The target is the addiction module toxin RelE from Campylobacterota.

Target sequence: MKILYSGTFKKSAKKLSKHYKSFKKDLNLFITSLNDNPNQGTKLAQGLYKVRIKNSDNNKGKSAGYRIITYSIIEDEIFLVDIYSKSEMENISDVAIDMIVYEYKKG

Starting nanobody, numbered sequentially along the chain: QVQLAESGGGLVQPGGSLRLSCSASGGLDYIYTMGWYRQAPGKQRELVASIDFVDPSKTNYADSVKGRFTISRDNVEKRVYLEMNNLKPEDTAVYYCNAKRITSEYWGQGTQVTVSS

Structure prediction before any mutation:
Amino acid sequence: MKILYSGTFKKSAKKLSKHYKSFKKDLNLFITSLNDNPNQGTKLAQGLYKVRIKNSDNNKGKSAGYRIITYSIIEDEIFLVDIYSKSEMENISDVAIDMIVYEYKKG
Amino acid sequence: QVQLAESGGGLVQPGGSLRLSCSASGGLDYIYTMGWYRQAPGKQRELVASIDFVDPSKTNYADSVKGRFTISRDNVEKRVYLEMNNLKPEDTAVYYCNAKRITSEYWGQGTQVTVSS
């Protein structure tokens, strides 16, 4: 499995890692899981998924944890569009998703 | 938001040619593909041809039109063309322009193409 990260994802992940001590561990568990389950989560559009992952700094499970937007159209490749904490943000806008994936396709 | 308008349809004899045009207006940021679909009476809508807006050399064609139809785009204006050659009665359909973002897609109203002797 080839895993690619958007610039936005990297910035968001850096911010979350400063806020939550368990972030790097929780993210690494998700990244490892992609080898067994690359298209996990709720389908938003063709190849586009929203995945819920646990935030181990709180006791509320996946429903209050992080959300990762993923994009996968090529076999054995997954692009991580963005990540956010549900406790800090409701959703990422469609415009942001469109922009990030468009830039990814541009290469 | 995005508005698509088709033109160039009409009646033509078998073996003839037509050129369809699709103009796009409105907020066109992050459209990654445009293309043509068609629907004949009693059939489901099917892809005819598509062109990638990030890399215009990336095109896709239905097997039934490969070698006869060519999709292209205007680099300056937001237009997409379908050159249809060696037309056959089975090409008779309403042809629809389509534009896609990752999170949404848009359709024109359609233009009738009729191939009849």

All structures and outcomes here are computed predictions rather than measurements, so real binding may differ.

Problem: What does Y30I, in the binder's CDR1 loop, do to binding?

Solution: It severely impairs predicted binding. The binder's Y30 rests against the target's helical residues D98, M99 and Y102. With isoleucine, no reliable bound arrangement emerges, perhaps because a smaller, branched side chain cannot cover the same surface. The starting sequence remains the working design.

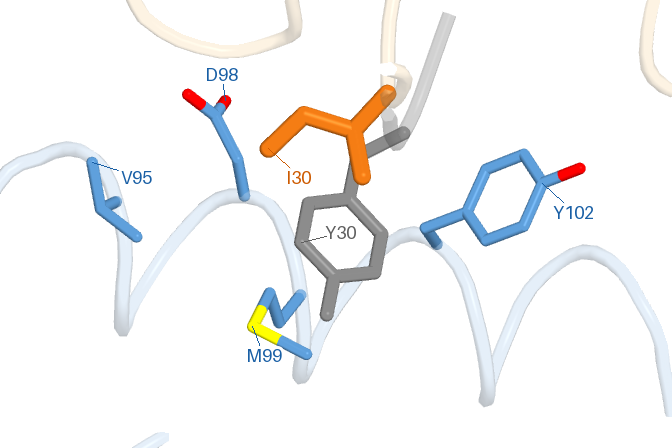
Y30I beside target D98, M99 and Y102, with the old side chain gray, the new one orange and target residues blue. In every panel, a dashed line is a polar contact in that particular model; the description keeps to bonds found in a majority of the models.

Problem: After the Y30V mutation, does binding go down?

Solution: Yes, predicted binding falls sharply. Valine still touches target D98 and M99 but no longer reaches target Y102, suggesting that the tyrosine's reach matters. A new salt bridge between binder R101 and target D98 does not make up the difference.

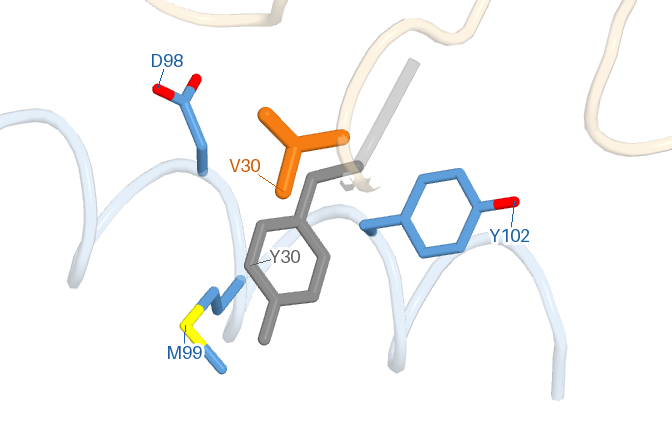
Y30V with target D98, M99 and Y102.

Problem: Consider Y30W+T103V. Does it raise, lower or preserve binding?

Solution: It greatly lowers modelled binding, and the binder's placement becomes uncertain. In CDR3, T103 sits against target D94, I97 and D98, hydrogen bonding to D98 through both backbone and side chain. Valine has a similar shape but lacks the hydroxyl, while tryptophan adds bulk at position 30. Either could be responsible.

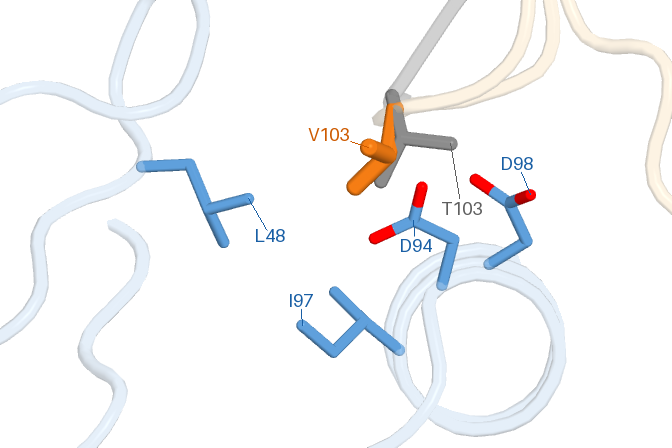
T103V with target D94, I97 and D98.

Problem: In which direction does Y32R shift affinity?

Solution: Predicted affinity drops steeply. The binder's Y32, in CDR1, lies against target Y102 and K105, whereas the arginine variant has no dependable pose. Trading an aromatic ring for a positive charge beside a lysine may be unfavorable.

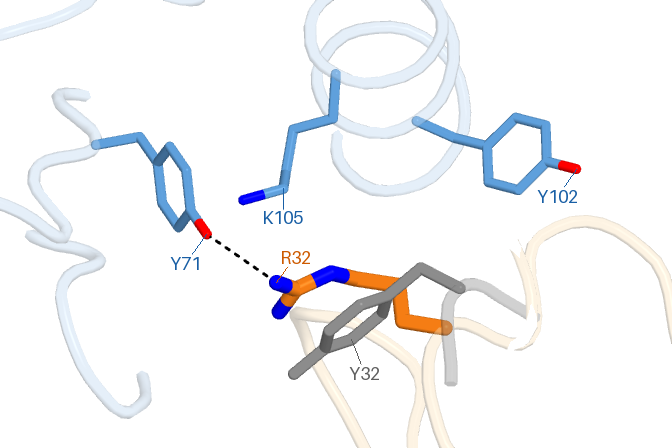
Y32R with target Y71, Y102 and K105.

Problem: The claim is that V54R binds better than the working design. Agree or disagree?

Solution: Disagree; it is predicted to bind worse. The binder's V54, in CDR2, touches target Y102 and K106. Arginine keeps both contacts and adds a hydrogen bond to the backbone of target Y102. The cost of bringing its charge near target K105 and K106 may outweigh that bond.

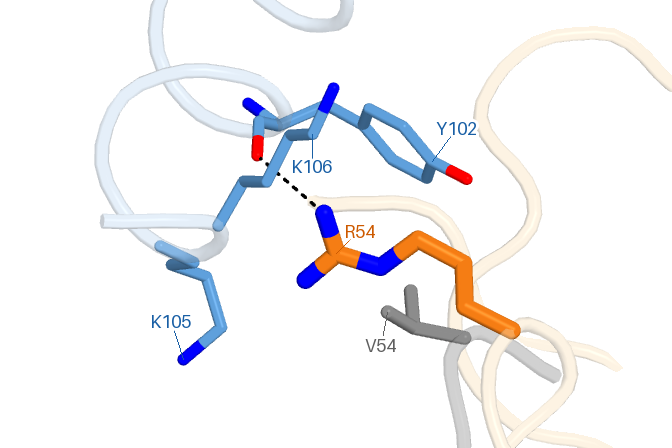
V54R with target Y102, K105 and K106, the old binder laid onto the new pose.

Problem: Would V54L+I102Y make binding worse or better?

Solution: Better, according to the prediction. Leucine keeps valine's contacts and also reaches target K105. In CDR3, the new tyrosine retains isoleucine's contacts with target Y71, V101 and K105, along with the backbone hydrogen bond to D98. It gives up target L48 and gains the target's own Y102. Meanwhile, binder Y32 loses contact with K105.

Both larger side chains may fit the helical surface more fully, though this variant cannot separate their contributions. V54L+I102Y becomes the working design.

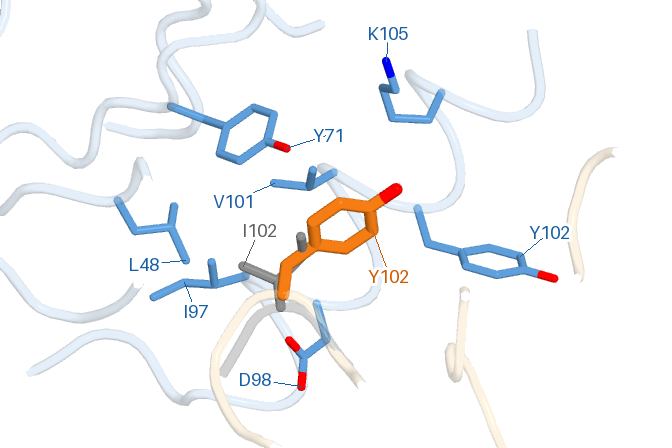
I102Y with target L48, Y71, D98, V101, Y102 and K105.

Problem: What does L54Y do to binding?

Solution: It leaves computed binding about unchanged. Like leucine, tyrosine touches target Y102, K105 and K106, and it adds a hydrogen bond to the backbone of target Y102. The site seems to have room for a ring without rewarding it, so the working design keeps L54.

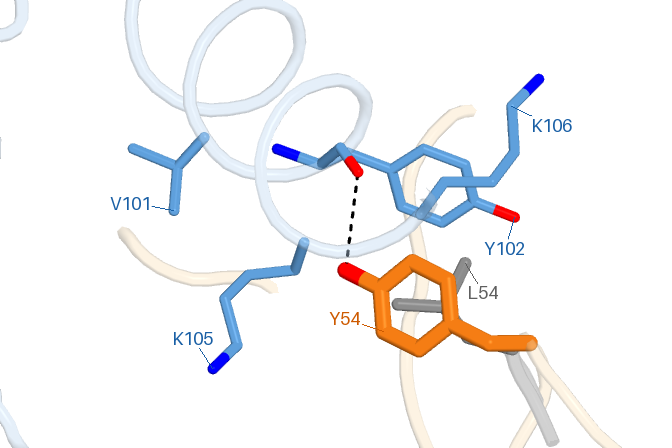
L54Y with target Y102, K105 and K106.

Problem: Does binding go down after L54I?

Solution: No, predicted binding goes up. Both isomers touch target Y102, K105 and K106, so the contacts alone do not explain the gain. Isoleucine branches closer to the backbone, which might steady the loop or give a snugger fit. L54I joins the working design.

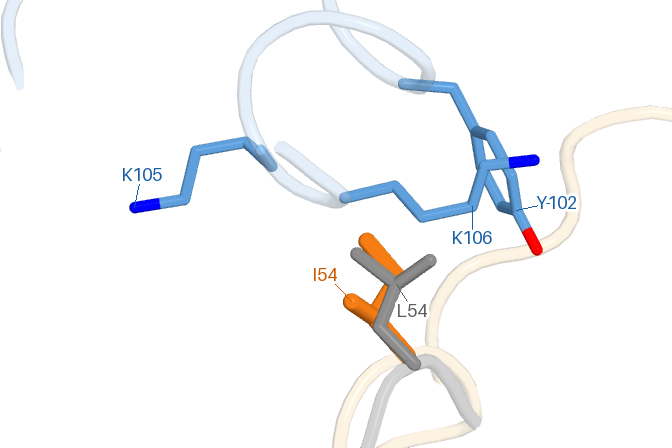
L54I with target Y102, K105 and K106.

Problem: Consider F53R+Y102S in the binder. Does it raise, lower or preserve binding?

Solution: It lowers expected binding drastically, leaving no convincing pose. Serine removes the ring that lies against target Y71, V101, Y102 and K105, a plausible cause. Binder F53, in CDR2, has no consistent target contact, but arginine there could still disturb the loop.

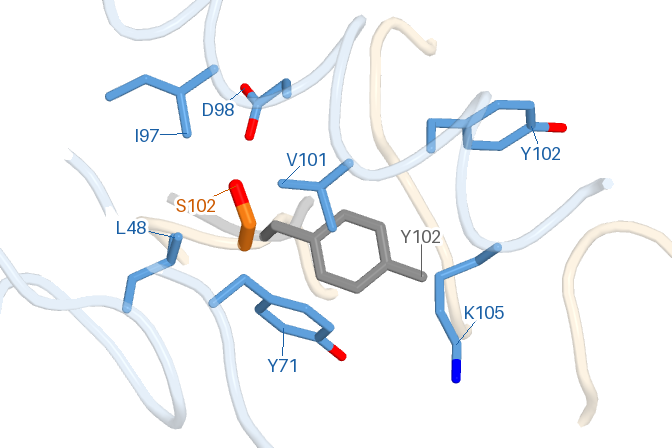
Binder Y102S with target Y71, V101, Y102 and K105, the variant laid onto the earlier design's pose.

Problem: Which way does the binder's affinity move with Y30M+Y102F?

Solution: Far downward, in the prediction. Methionine still touches target D98, M99 and Y102, and phenylalanine keeps the partners and backbone hydrogen bond of the tyrosine it replaces. The contacts therefore leave the drop unexplained. The missing ring at position 30, the missing hydroxyl at 102, or both may matter.

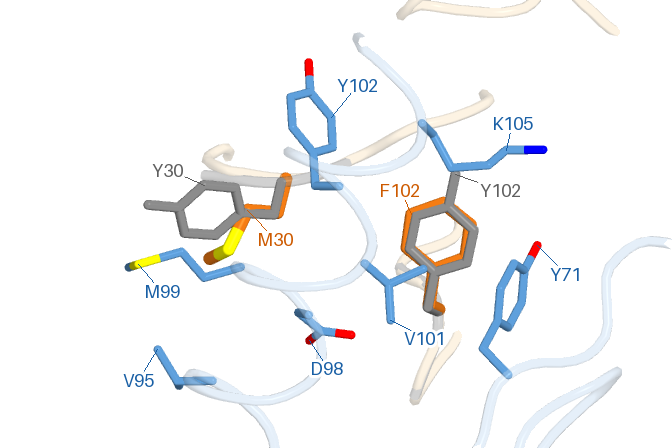
Binder Y30M+Y102F with target Y71, D98, M99, V101, Y102 and K105.

Problem: The claim is that binder mutation Y102R improves on the working design. Agree or disagree?

Solution: Disagree; modelled binding is much worse, and the complex cannot be placed reliably. Tyrosine sits among target Y71, V101, Y102 and K105. A flexible, positively charged side chain probably suits this largely hydrophobic, lysine-edged patch poorly.

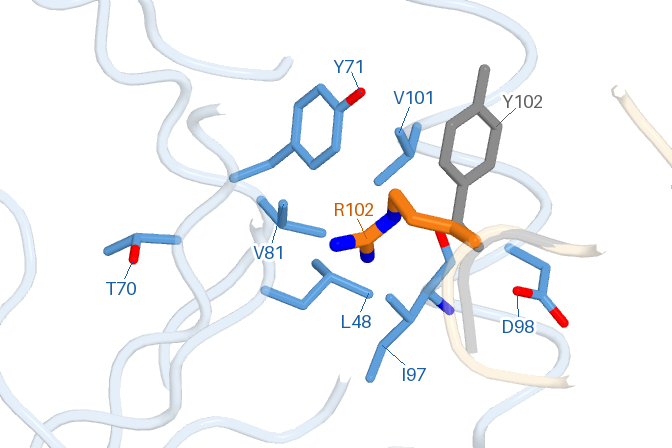
Binder Y102R with target L48, Y71, D98 and V101, the variant laid onto the earlier design's pose.

Problem: Would Y102L make the binder worse or better at binding?

Solution: Much worse, by prediction. Leucine keeps target Y71, V101 and the backbone hydrogen bond to D98, but exchanges target Y102 and K105 for the strand residues A45 and L48. Binder I54 also loses target K106. Hydrophobicity alone seems insufficient here, and contact with the helix may count for more than contact with those strand residues.

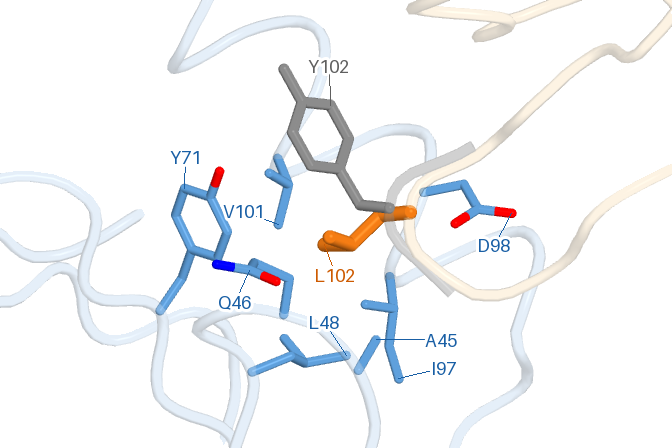
Binder Y102L with target A45, L48, Y71, D98 and V101.

Problem: What does Y32F do to binding?

Solution: It impairs predicted binding. Both rings rest on target Y102, so the contacts offer no explanation. Only the hydroxyl is removed, which hints that it contributes even without an evident hydrogen bond to the target.

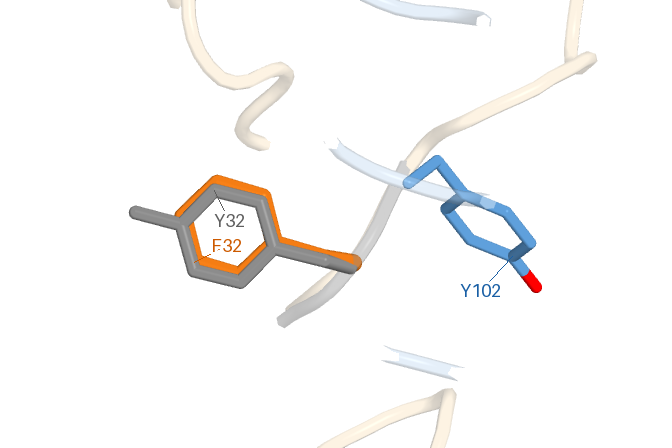
Y32F with target Y102.

Problem: After Y102E+T103Y in the binder, does binding go down?

Solution: Yes, computed binding falls a long way, with no trustworthy pose. Glutamate replaces a well-surrounded ring with a negative charge near target D98. Tyrosine puts a bulky ring where the small threonine hydrogen bonds to that same aspartate. Either change could disrupt the fit of CDR3.

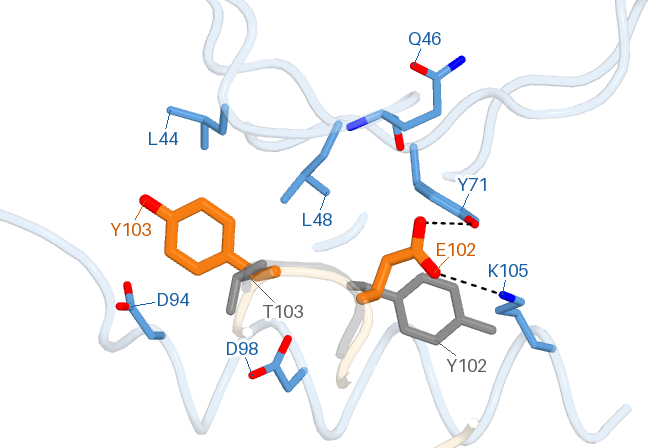
Binder Y102E+T103Y with target L48, Y71, D94, D98 and K105.

Problem: Consider I54E+T103L. Is binding raised, lowered or preserved?

Solution: Predicted binding is greatly lowered, and the binder's position is unresolved. Glutamate might seem a match for target K105 and K106, but it sacrifices isoleucine's nonpolar contact with target Y102. Leucine cannot make threonine's side-chain hydrogen bond to D98. With both changed together, neither can be singled out.

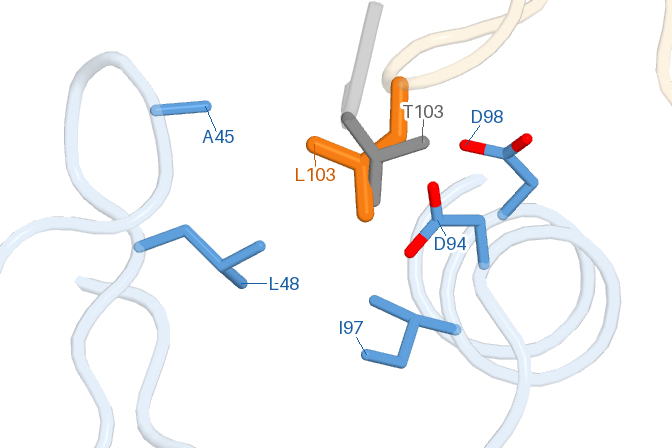
T103L with target L48, D94, I97 and D98.

Problem: In which direction does Y32K shift affinity?

Solution: Downward; affinity is expected to drop. The binder's Y32 leans on target Y102, while lysine finds no lasting partner on the target. Losing that contact between aromatic residues is a likely cause, and the working design keeps Y32.

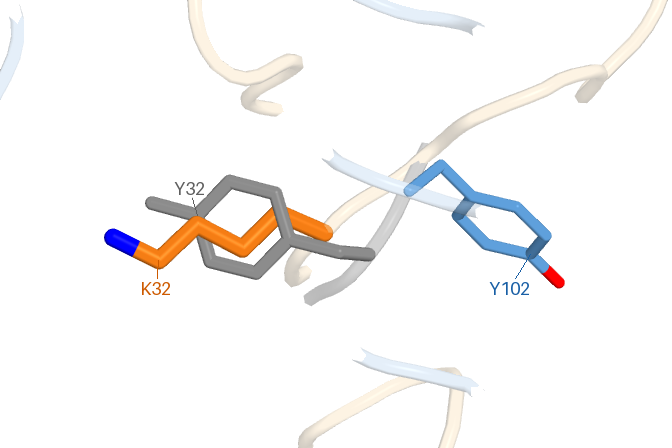
Y32K with target Y102.

The best design overall carries V54I+I102Y relative to the start. It is predicted to bind better than the starting nanobody, with moderate confidence in the modelled interface.

Final sequence: QVQLAESGGGLVQPGGSLRLSCSASGGLDYIYTMGWYRQAPGKQRELVASIDFIDPSKTNYADSVKGRFTISRDNVEKRVYLEMNNLKPEDTAVYYCNAKRYTSEYWGQGTQVTVSS

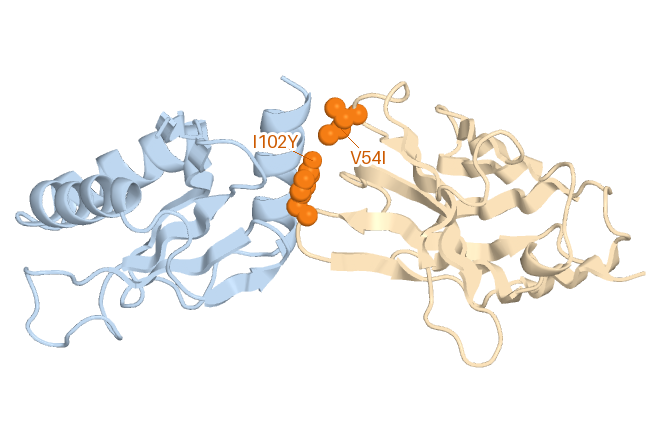
The whole final complex, with the target pale blue, the binder pale orange and the side chains of V54I+I102Y as orange spheres.

The predictions favor a binder that covers the target's helical surface from D94 to K106 and reaches Y71 on a neighboring strand. In the binder's CDR1, they favor tyrosine at position 30, spanning target D98, M99 and Y102, and at position 32, against target Y102. In CDR2, position 54 does best with isoleucine, a branched nonpolar side chain lying against target Y102, K105 and K106.

In CDR3, the favored pair is tyrosine at 102, against target Y71, V101, Y102 and K105, and threonine at 103. Both hydrogen bond to target D98, which binder R101 also touches. The case for a small, hydroxyl-bearing residue at 103 is less direct, since it only changes alongside other positions.

The predictions argue against shrinking the tyrosines at binder positions 30 and 102, removing the hydroxyl at 32, or placing positive charge at 32, 54 or 102. They also caution against choosing a mutation merely because it adds a hydrogen bond or salt bridge: on this surface, the fit of uncharged side chains appears to matter more.